# Swaps in a minibinder against a bacterial 4Fe-4S binding domain-containing protein

The target is a bacterial 4Fe-4S binding domain-containing protein.

Target sequence: MGDIYKELATHLDNLPGGFPETASGVELRILKRLFSPEEALVATKLTMKPEPVDAFARRTGDNREELGETLESMAGKGLIFRTYKDGIVMYSAAMFVIGIWEYHVHDLDADLVNDVNEYLPHLAREVWDKVETKQLRVVPVSASVAPETAIASYEDAEQLIRAQSKITVQPCICRKEHEVVGKPCQYPLEVCFSFGGAAYYYEQNNIGRSIDVEEALKILETGREAGLIIQPGNAQKSANICMCCSCCCQVLKNIKVLEKPAEEVHSNYFAVVDDDECVACGDCEERCHMDAIIVDDHAEINLDRCIGCGVCVPACPTSAIQLRAKPQENTYVPPKLTYQTYLRMAKERGKLAAKPATRQTE

Starting binder: MPTMRELWNSPNGYWNVAQRTEEVLEALKAAGEEDEYDELLSKAAVVLDGEMVEDPGEVQEQRFALGDEAYNRLVANQ

Computed backbone of the complex, before any changes:
Amino acid sequence: MGDIYKELATHLDNLPGGFPETASGVELRILKRLFSPEEALVATKLTMKPEPVDAFARRTGDNREELGETLESMAGKGLIFRTYKDGIVMYSAAMFVIGIWEYHVHDLDADLVNDVNEYLPHLAREVWDKVETKQLRVVPVSASVAPETAIASYEDAEQLIRAQSKITVQPCICRKEHEVVGKPCQYPLEVCFSFGGAAYYYEQNNIGRSIDVEEALKILETGREAGLIIQPGNAQKSANICMCCSCCCQVLKNIKVLEKPAEEVHSNYFAVVDDDECVACGDCEERCHMDAIIVDDHAEINLDRCIGCGVCVPACPTSAIQLRAKPQENTYVPPKLTYQTYLRMAKERGKLAAKPATRQTE
Amino acid sequence: MPTMRELWNSPNGYWNVAQRTEEVLEALKAAGEEDEYDELLSKAAVVLDGEMVEDPGEVQEQRFALGDEAYNRLVANQ
Repeated sequence: MGDIYKELATHLDNLPGGFPETASGVELRILKRLFSPEEALVATKLTMKPEPVDAFARRTGDNREELGETLESMAGKGLIFRTYKDGIVMYSAAMFVIGIWEYHVHDLDADLVNDVNEYLPHLAREVWDKVETKQLRVVPVSASVAPETAIASYEDAEQLIRAQSKITVQPCICRKEHEVVGKPCQYPLEVCFSFGGAAYYYEQNNIGRSIDVEEALKILETGREAGLIIQPGNAQKSANICMCCSCCCQVLKNIKVLEKPAEEVHSNYFAVVDDDECVACGDCEERCHMDAIIVDDHAEINLDRCIGCGVCVPACPTSAIQLRAKPQENTYVPPKLTYQTYLRMAKERGKLAAKPATRQTE
Repeated sequence: MPTMRELWNSPNGYWNVAQRTEEVLEALKAAGEEDEYDELLSKAAVVLDGEMVEDPGEVQEQRFALGDEAYNRLVANQ
């Protein structure tokens, strides 16, 4: 049975988001906190393909009724994903991040959080830093972009929200986990958005509450005013928007310690300072999450560190800073849909031929 | 060449259909077939991203039919 958690870890590592092993085995401790041995065995047999219970039972040889109860219990606990096709419940594998971890935002304790915080730097180093295609991207505060610059609809968080028919909002997992271990920050908690199928799952599992577009835009404004970085999913039709601070966000914390965080994000903008208008007050420097701004005679932007978020711009009392678009040859265009992002990640990680575990043992 | 349904029913069905869909989308874009490109993409969102819609089984059948027709016309017969 110790092998079942190693099998589960391999299964999760074969998904686009990864779950690489450690020398300490901390990743196995995490899995043992979240999955029973029976649940781990069932999870290893899933893929990203949604399947009804009948199809799953036929290929595994399990009792259909017992399997259906187990799958629904696991989906309700945040261990696997749930969708619907023609009114029929479908189950599929969930990645660890973004997925299983975030689904537990209301079920955190210090032991789990400490183990995950020990693990996530390893995940970042072995997966996030090595893939070219990231799960998230950085879009600007729209008002921070120079007026003459057109902003694509998928780079405008307000337009992303307005395009949605189903929205949930929930607490930020990263800020929530820091709160659990006695390291809270001042940024708002309830600013994590999910859309579409993800939103239905979050609502059905009581992870997030359903809101309309008007409320979502008010929450977006609250996060912008607080100075949070806007990180939608890395697809033009995004499944989520994170609003992140560098003190808690595991993605931002990971890149902030690098020499060139700008190389590790998908972003199409950068800050520019008008030296003649700058009065060297330093407000932008204090507001910047990436330490990209140094103020001496005037503000200077380190383009190796600037991630184009635009958080610094509203802080400037003389309007000396604005965002400019990168040259077209340096422009990143996200895939249209999330599955395309996952396909790129899986291809980059060499995981396209990986197969689900089988039930049978001899 | 396997159909999209045959790919879907294989052990790696999700990735096999996703890869075939990308081949077809790329071919449609190169051919200037914007309407067909957009139609296939919207149906892929239902099937591959798990969007909740009123009639997803019909969308899946339409997607497979569209994908197979375009693949045969633009990829396999080149």

All structures and binding effects here are computed rather than measured, and may be mistaken.

1. The starting design, our first parent, receives W15F and L48R. Binder Trp15, on helix 2, nestles among target Pro16, Met48, Tyr342, Leu343, Ala346 and Leu352, while binder Leu48, on helix 3, leans on target Tyr339. The pair is a large predicted loss for binding, so the parent stays. The pose shifts, Phe15 keeps only Pro16, Ala346 and Leu352, and Arg48 finds no lasting partner. A smaller ring probably underfills the pocket, and a charge may suit the Tyr339 surface poorly.

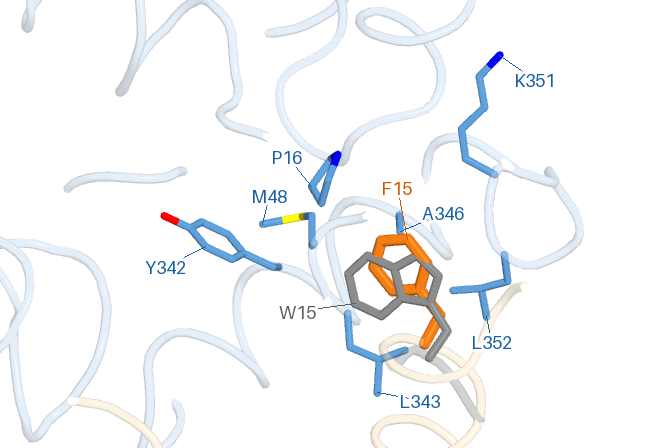
W15F, with the old side chain gray, the new one orange, and target residues including Pro16, Tyr342 and Leu352 blue. Dashes in these pictures mark polar contacts in a single prediction; the text counts only contacts that most of the models share.

2. The binder is altered by M52P and Q60E. Its loop residue Met52 rests against target Tyr200, and Gln60, on helix 4, only grazes target Lys85. The predicted grip tightens, and this variant becomes the parent. Pro52 meets target Gly196 as well as Tyr200, Glu60 forms a salt bridge with Lys85, and binder Glu22 adds packing against target Tyr339. A stiffer loop and a complementary charge could each help, but their effects cannot be separated here.

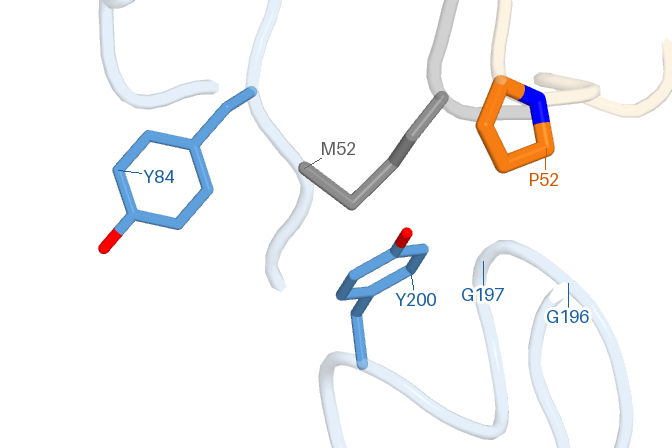
M52P beside target Tyr84, Gly196, Gly197 and Tyr200.

3. Y14I and L48W replace binder Tyr14, which lies against target Met48 and Lys49, and binder Leu48, next to target Tyr339. With these swaps, the binder is expected to bind far less avidly, and neither is kept. Ile14 holds only Lys49, while Trp48 spans target Met48 and Tyr339. New polar contacts appear elsewhere, but binder Glu22 and Ala44 lose their packing against Tyr339. The bulky indole may unsettle that patch, or isoleucine may cover too little of the surface tyrosine occupied.

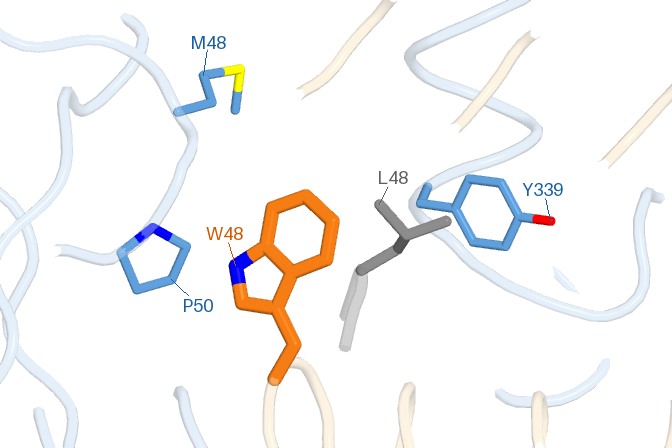
L48W near target Met48, Pro50 and Tyr339, with the old binder laid onto the new pose.

4. Next come Y14W, at the binder position beside target Met48 and Lys49, and K43F, at a helix 3 position with no stable target contact. Predicted affinity shows no real departure from the parent, which is retained. Trp14 keeps its neighbours and reaches target Tyr339 and Tyr342, while Phe43 stays unengaged. Losses may offset the additions: binder Trp15 gives up Tyr342, for instance, and binder Asn12 loses its hydrogen bond to the target backbone.

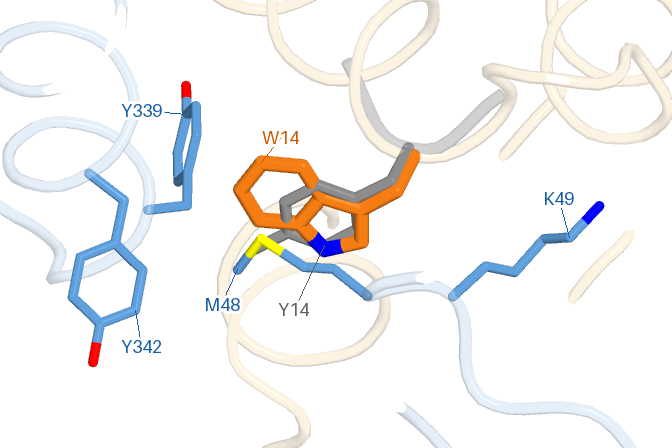
Y14W among target Met48, Lys49, Tyr339 and Tyr342.

5. E33L and A70I change binder Glu33, in a loop, and Ala70, on helix 4, neither of which steadily touches the target. The variant is predicted to perform better than the parent and takes its place. Both new side chains remain out of steady contact. A backbone hydrogen bond from binder Gly57 to target Asp86, seen at the start, returns, and binder Ala44 leaves target Tyr339. The contacts do not really explain the gain; an effect on the binder's own fold is possible.

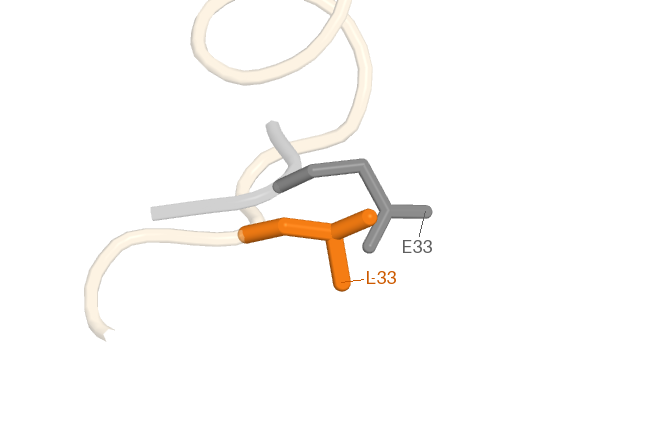
E33L, with no target residue near enough to draw.

6. W15L replaces the binder's pocket tryptophan, and P56E replaces a helix 4 proline lying against target Lys85 and Asp86. Together they are a computed loss for binding and are dropped. Leu15 reaches only target Ala346 and Leu352. Glu56 stays against Lys85 and makes a backbone hydrogen bond to Asp86, but brings its own negative charge near that aspartate. An underfilled pocket and charge repulsion are both plausible costs.

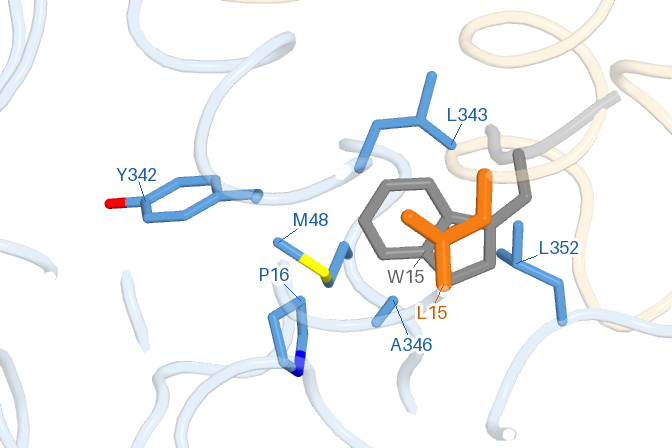
W15L amid target Pro16, Met48, Tyr342, Leu343, Ala346 and Leu352.

7. The binder is altered by N12Q and P56F. Its Asn12 hydrogen-bonds to the backbone of target Leu352, and its Pro56 adjoins target Lys85 and Asp86. The modelled grip stays about as it was, and the parent stands. Gln12 trades the hydrogen bond for contact with target Ala353. Phe56 lies along Lys85 and bonds through its backbone to Asp86, while binder Glu60 loses its salt bridge. These contacts seem exchangeable, although opposing effects could be cancelling.

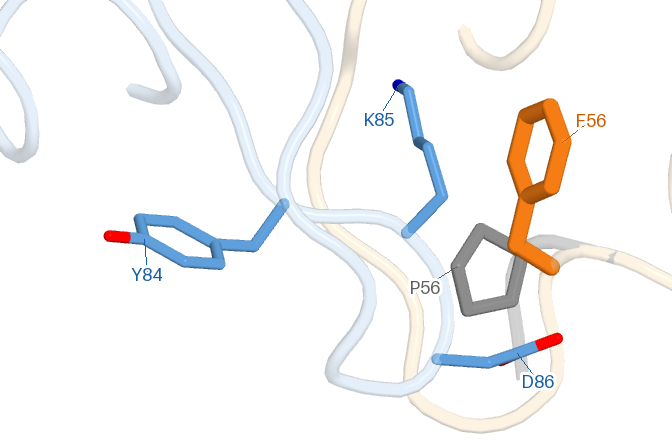
P56F alongside target Tyr84, Lys85 and Asp86.

8. W8Q and N9D both fall on helix 1, where binder Trp8 covers target Lys49 and Pro50, and Asn9 just brushes Lys49. With them, the binder is predicted to bind much less avidly, so they are set aside. Gln8 preserves both the backbone hydrogen bond and the packing with Lys49, but loses Pro50. Asp9 forms no salt bridge. Losing the broad indole surface is the likeliest cause, though the aspartate may contribute.

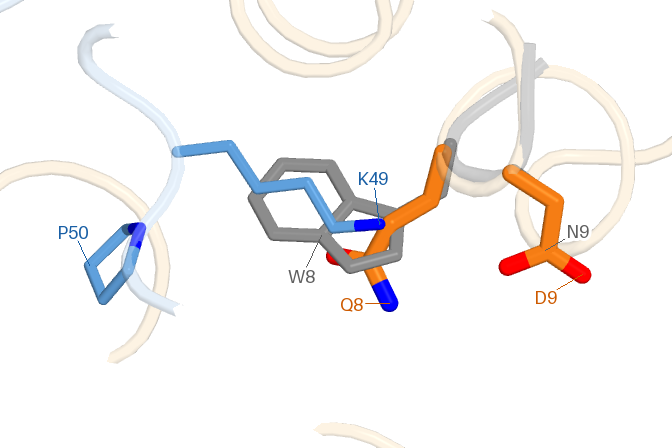
W8Q and N9D next to target Lys49 and Pro50.

9. N9E changes the binder asparagine at the fringe of target Lys49, and L48I changes the leucine against target Tyr339. Predicted affinity declines from the parent, which remains in place. Glu9 still hardly reaches Lys49 and Ile48 still meets Tyr339, so the contacts offer no explanation. One possibility is that isoleucine, branched close to the backbone, sits less comfortably in helix 3.

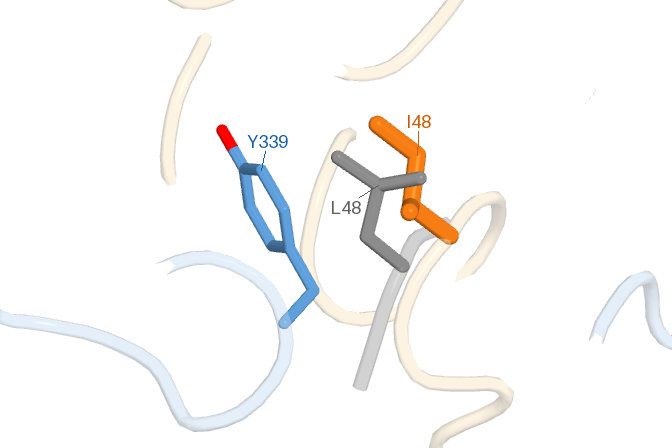
L48I beside target Tyr339.

10. P11H alters a binder loop proline that skims target Thr47 and Pro356. Its companion, D49F, replaces a helix 3 aspartate that hydrogen-bonds to the backbone of target Thr338 and Tyr339. In the prediction, this variant performs far worse than the parent and is discarded. His11 meets target Lys355, and Phe49 touches Thr338 and Tyr339 without bonding to either. A phenyl ring cannot stand in for a carboxylate facing backbone amides, which probably accounts for much of the loss.

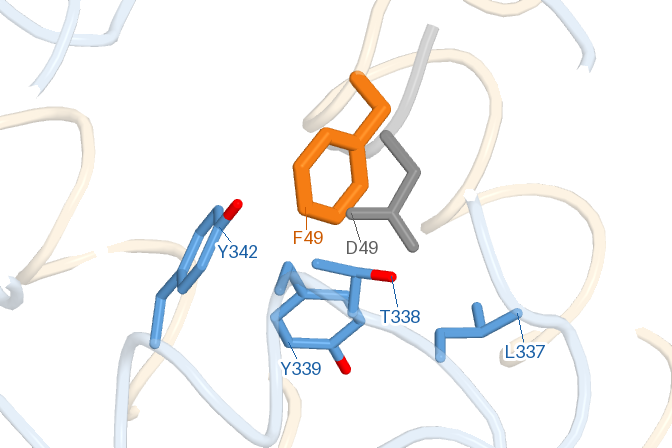
D49F with target Leu337, Thr338, Tyr339 and Tyr342.

11. W8D removes the binder indole over target Lys49 and Pro50, and A18L enlarges a helix 2 alanine tucked against target Tyr339 and Leu343. The combination is a large modelled loss for binding and goes no further. Asp8 forms a salt bridge with Lys49 but gives up the packing. Leu18 keeps the same neighbours, while binder Asp49 abandons the target backbone for target Lys237. Extra bulk at position 18 may pry that region apart, and the new ion pairs apparently do not compensate.

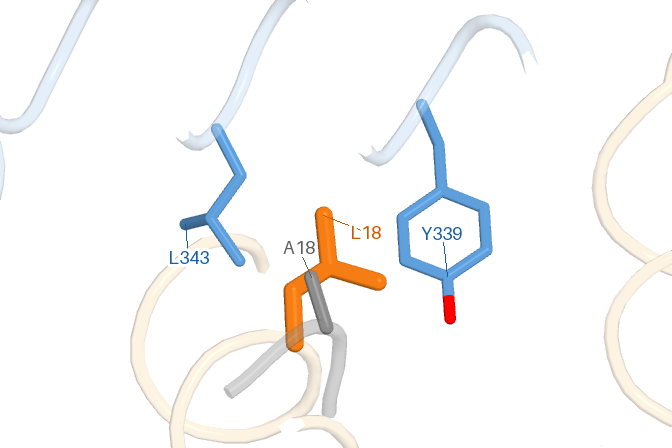
A18L against target Tyr339 and Leu343.

12. The binder is altered by W15Q, in the hydrophobic pocket, and E22Y, at a helix 2 glutamate that hydrogen-bonds to target Tyr339 and Gln340. Its predicted grip loosens greatly, and the parent is kept. In a shifted pose, Gln15 touches only target Ala353, and Tyr22 lies against target Lys347 and Leu352. Binder Trp8 and Asn12 also lose their hydrogen bonds. Helix 2 has probably lost both the nonpolar and the polar anchoring that positioned it.

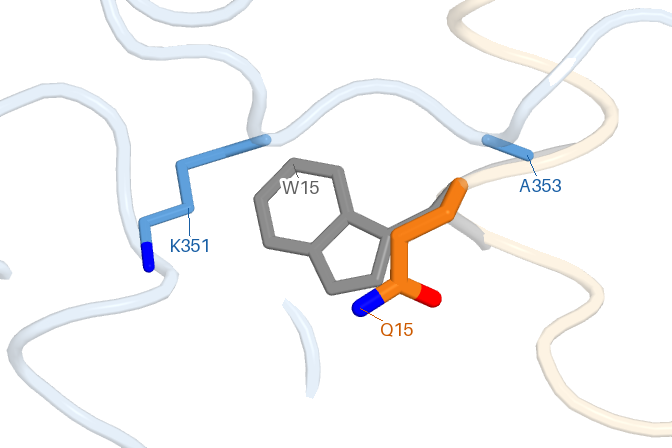
W15Q near target Lys351 and Ala353, with the old binder laid onto the new pose.

13. P52I replaces the binder proline against target Gly196 and Tyr200, and I70A restores alanine at a position without steady target contact. With these swaps, much less avid binding is expected, so Pro52 and Ile70 stay. Neither new residue holds the target, and binder Pro56 comes away from target Lys85 and Asp86. Proline may shape the loop that presents helix 4, but losing Ile70 could also disturb that helix.

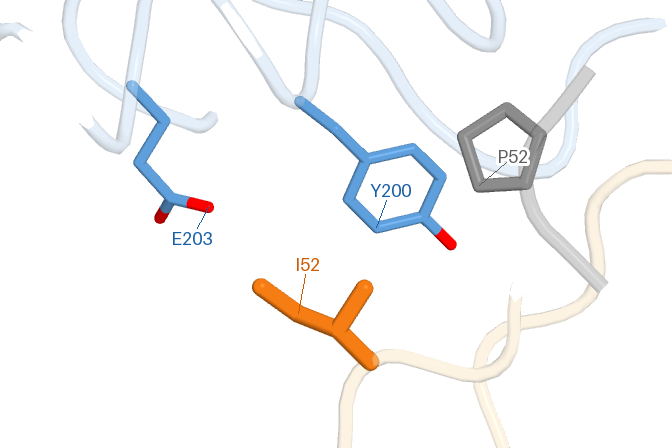
P52I near target Tyr200 and Glu203, with the old binder laid onto the new pose.

14. P11I and D49Y revisit binder Pro11, lightly touching target Thr47 and Pro356, and Asp49, bonded to the backbone of target Thr338 and Tyr339. Computed affinity falls far below that of the parent, which is retained. The variant cannot be placed reliably on the target, so its contacts are unknown. The result fits a need for the small carboxylate at position 49, although both aromatic replacements come with a swap of Pro11.

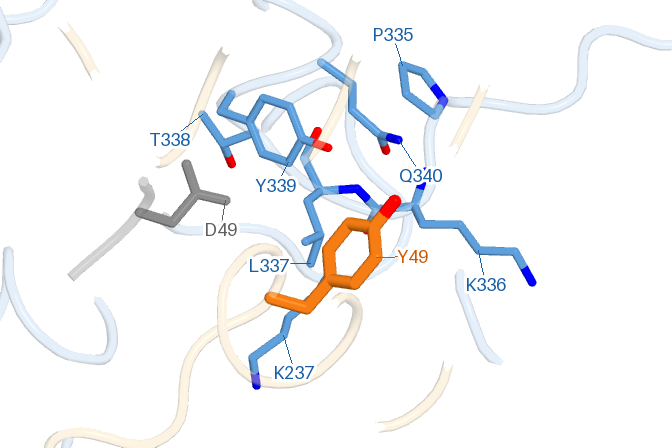
D49Y near target Lys237 and Pro335 through Gln340, with the variant laid onto the parent's pose.

15. A18V changes the binder alanine beside target Tyr339 and Leu343, and L41N changes a helix 3 leucine resting on target Lys336 and Leu337. This variant is predicted to perform far worse than the parent and is not adopted. Val18 keeps its neighbours. Asn41 holds Leu337, loses Lys336 and hydrogen-bonds to Tyr339, which no longer bonds to binder Glu22. Crowding at position 18 and reduced nonpolar cover at 41 are both reasonable suspects.

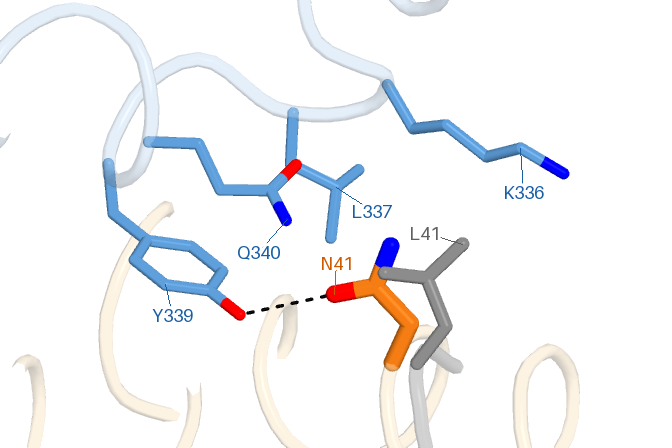
L41N among target Lys336, Leu337, Tyr339 and Gln340.

The best design overall is variant 5, carrying E33L, M52P, Q60E and A70I. It is predicted to bind far better than the starting design, with a confidently modelled interface.

Final binder: MPTMRELWNSPNGYWNVAQRTEEVLEALKAAGLEDEYDELLSKAAVVLDGEPVEDPGEVEEQRFALGDEIYNRLVANQ

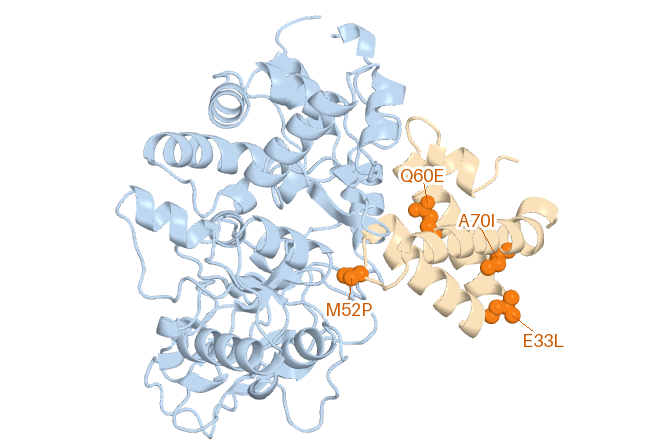
The whole final complex, with the target pale blue, the binder pale orange, and side chains that differ from the start as orange spheres.

Because the swaps come in pairs, preferences at single positions are inferences. The predictions favor tryptophan at binder position 15, filling the target pocket that includes Tyr342, Leu343 and Leu352, and another at position 8, covering target Lys49 and Pro50. Around target Lys336 to Gln340, they favor a close fit from the binder: a small Ala18, leucines at 41 and 48, and hydrogen-bonding carboxylates at 22 and 49.

They also favor binder Pro52 by target Tyr200 together with Glu60 by target Lys85, though that salt bridge appears dispensable, and the pair Leu33 and Ile70 outside the interface. Binder position 14 seems to accept either tyrosine or tryptophan, and 12 and 56 allow some variation. The changes to avoid, by these predictions, are shrinking either tryptophan, enlarging Ala18, replacing the interface leucines or Pro52, and putting aromatic rings in place of Glu22 or Asp49.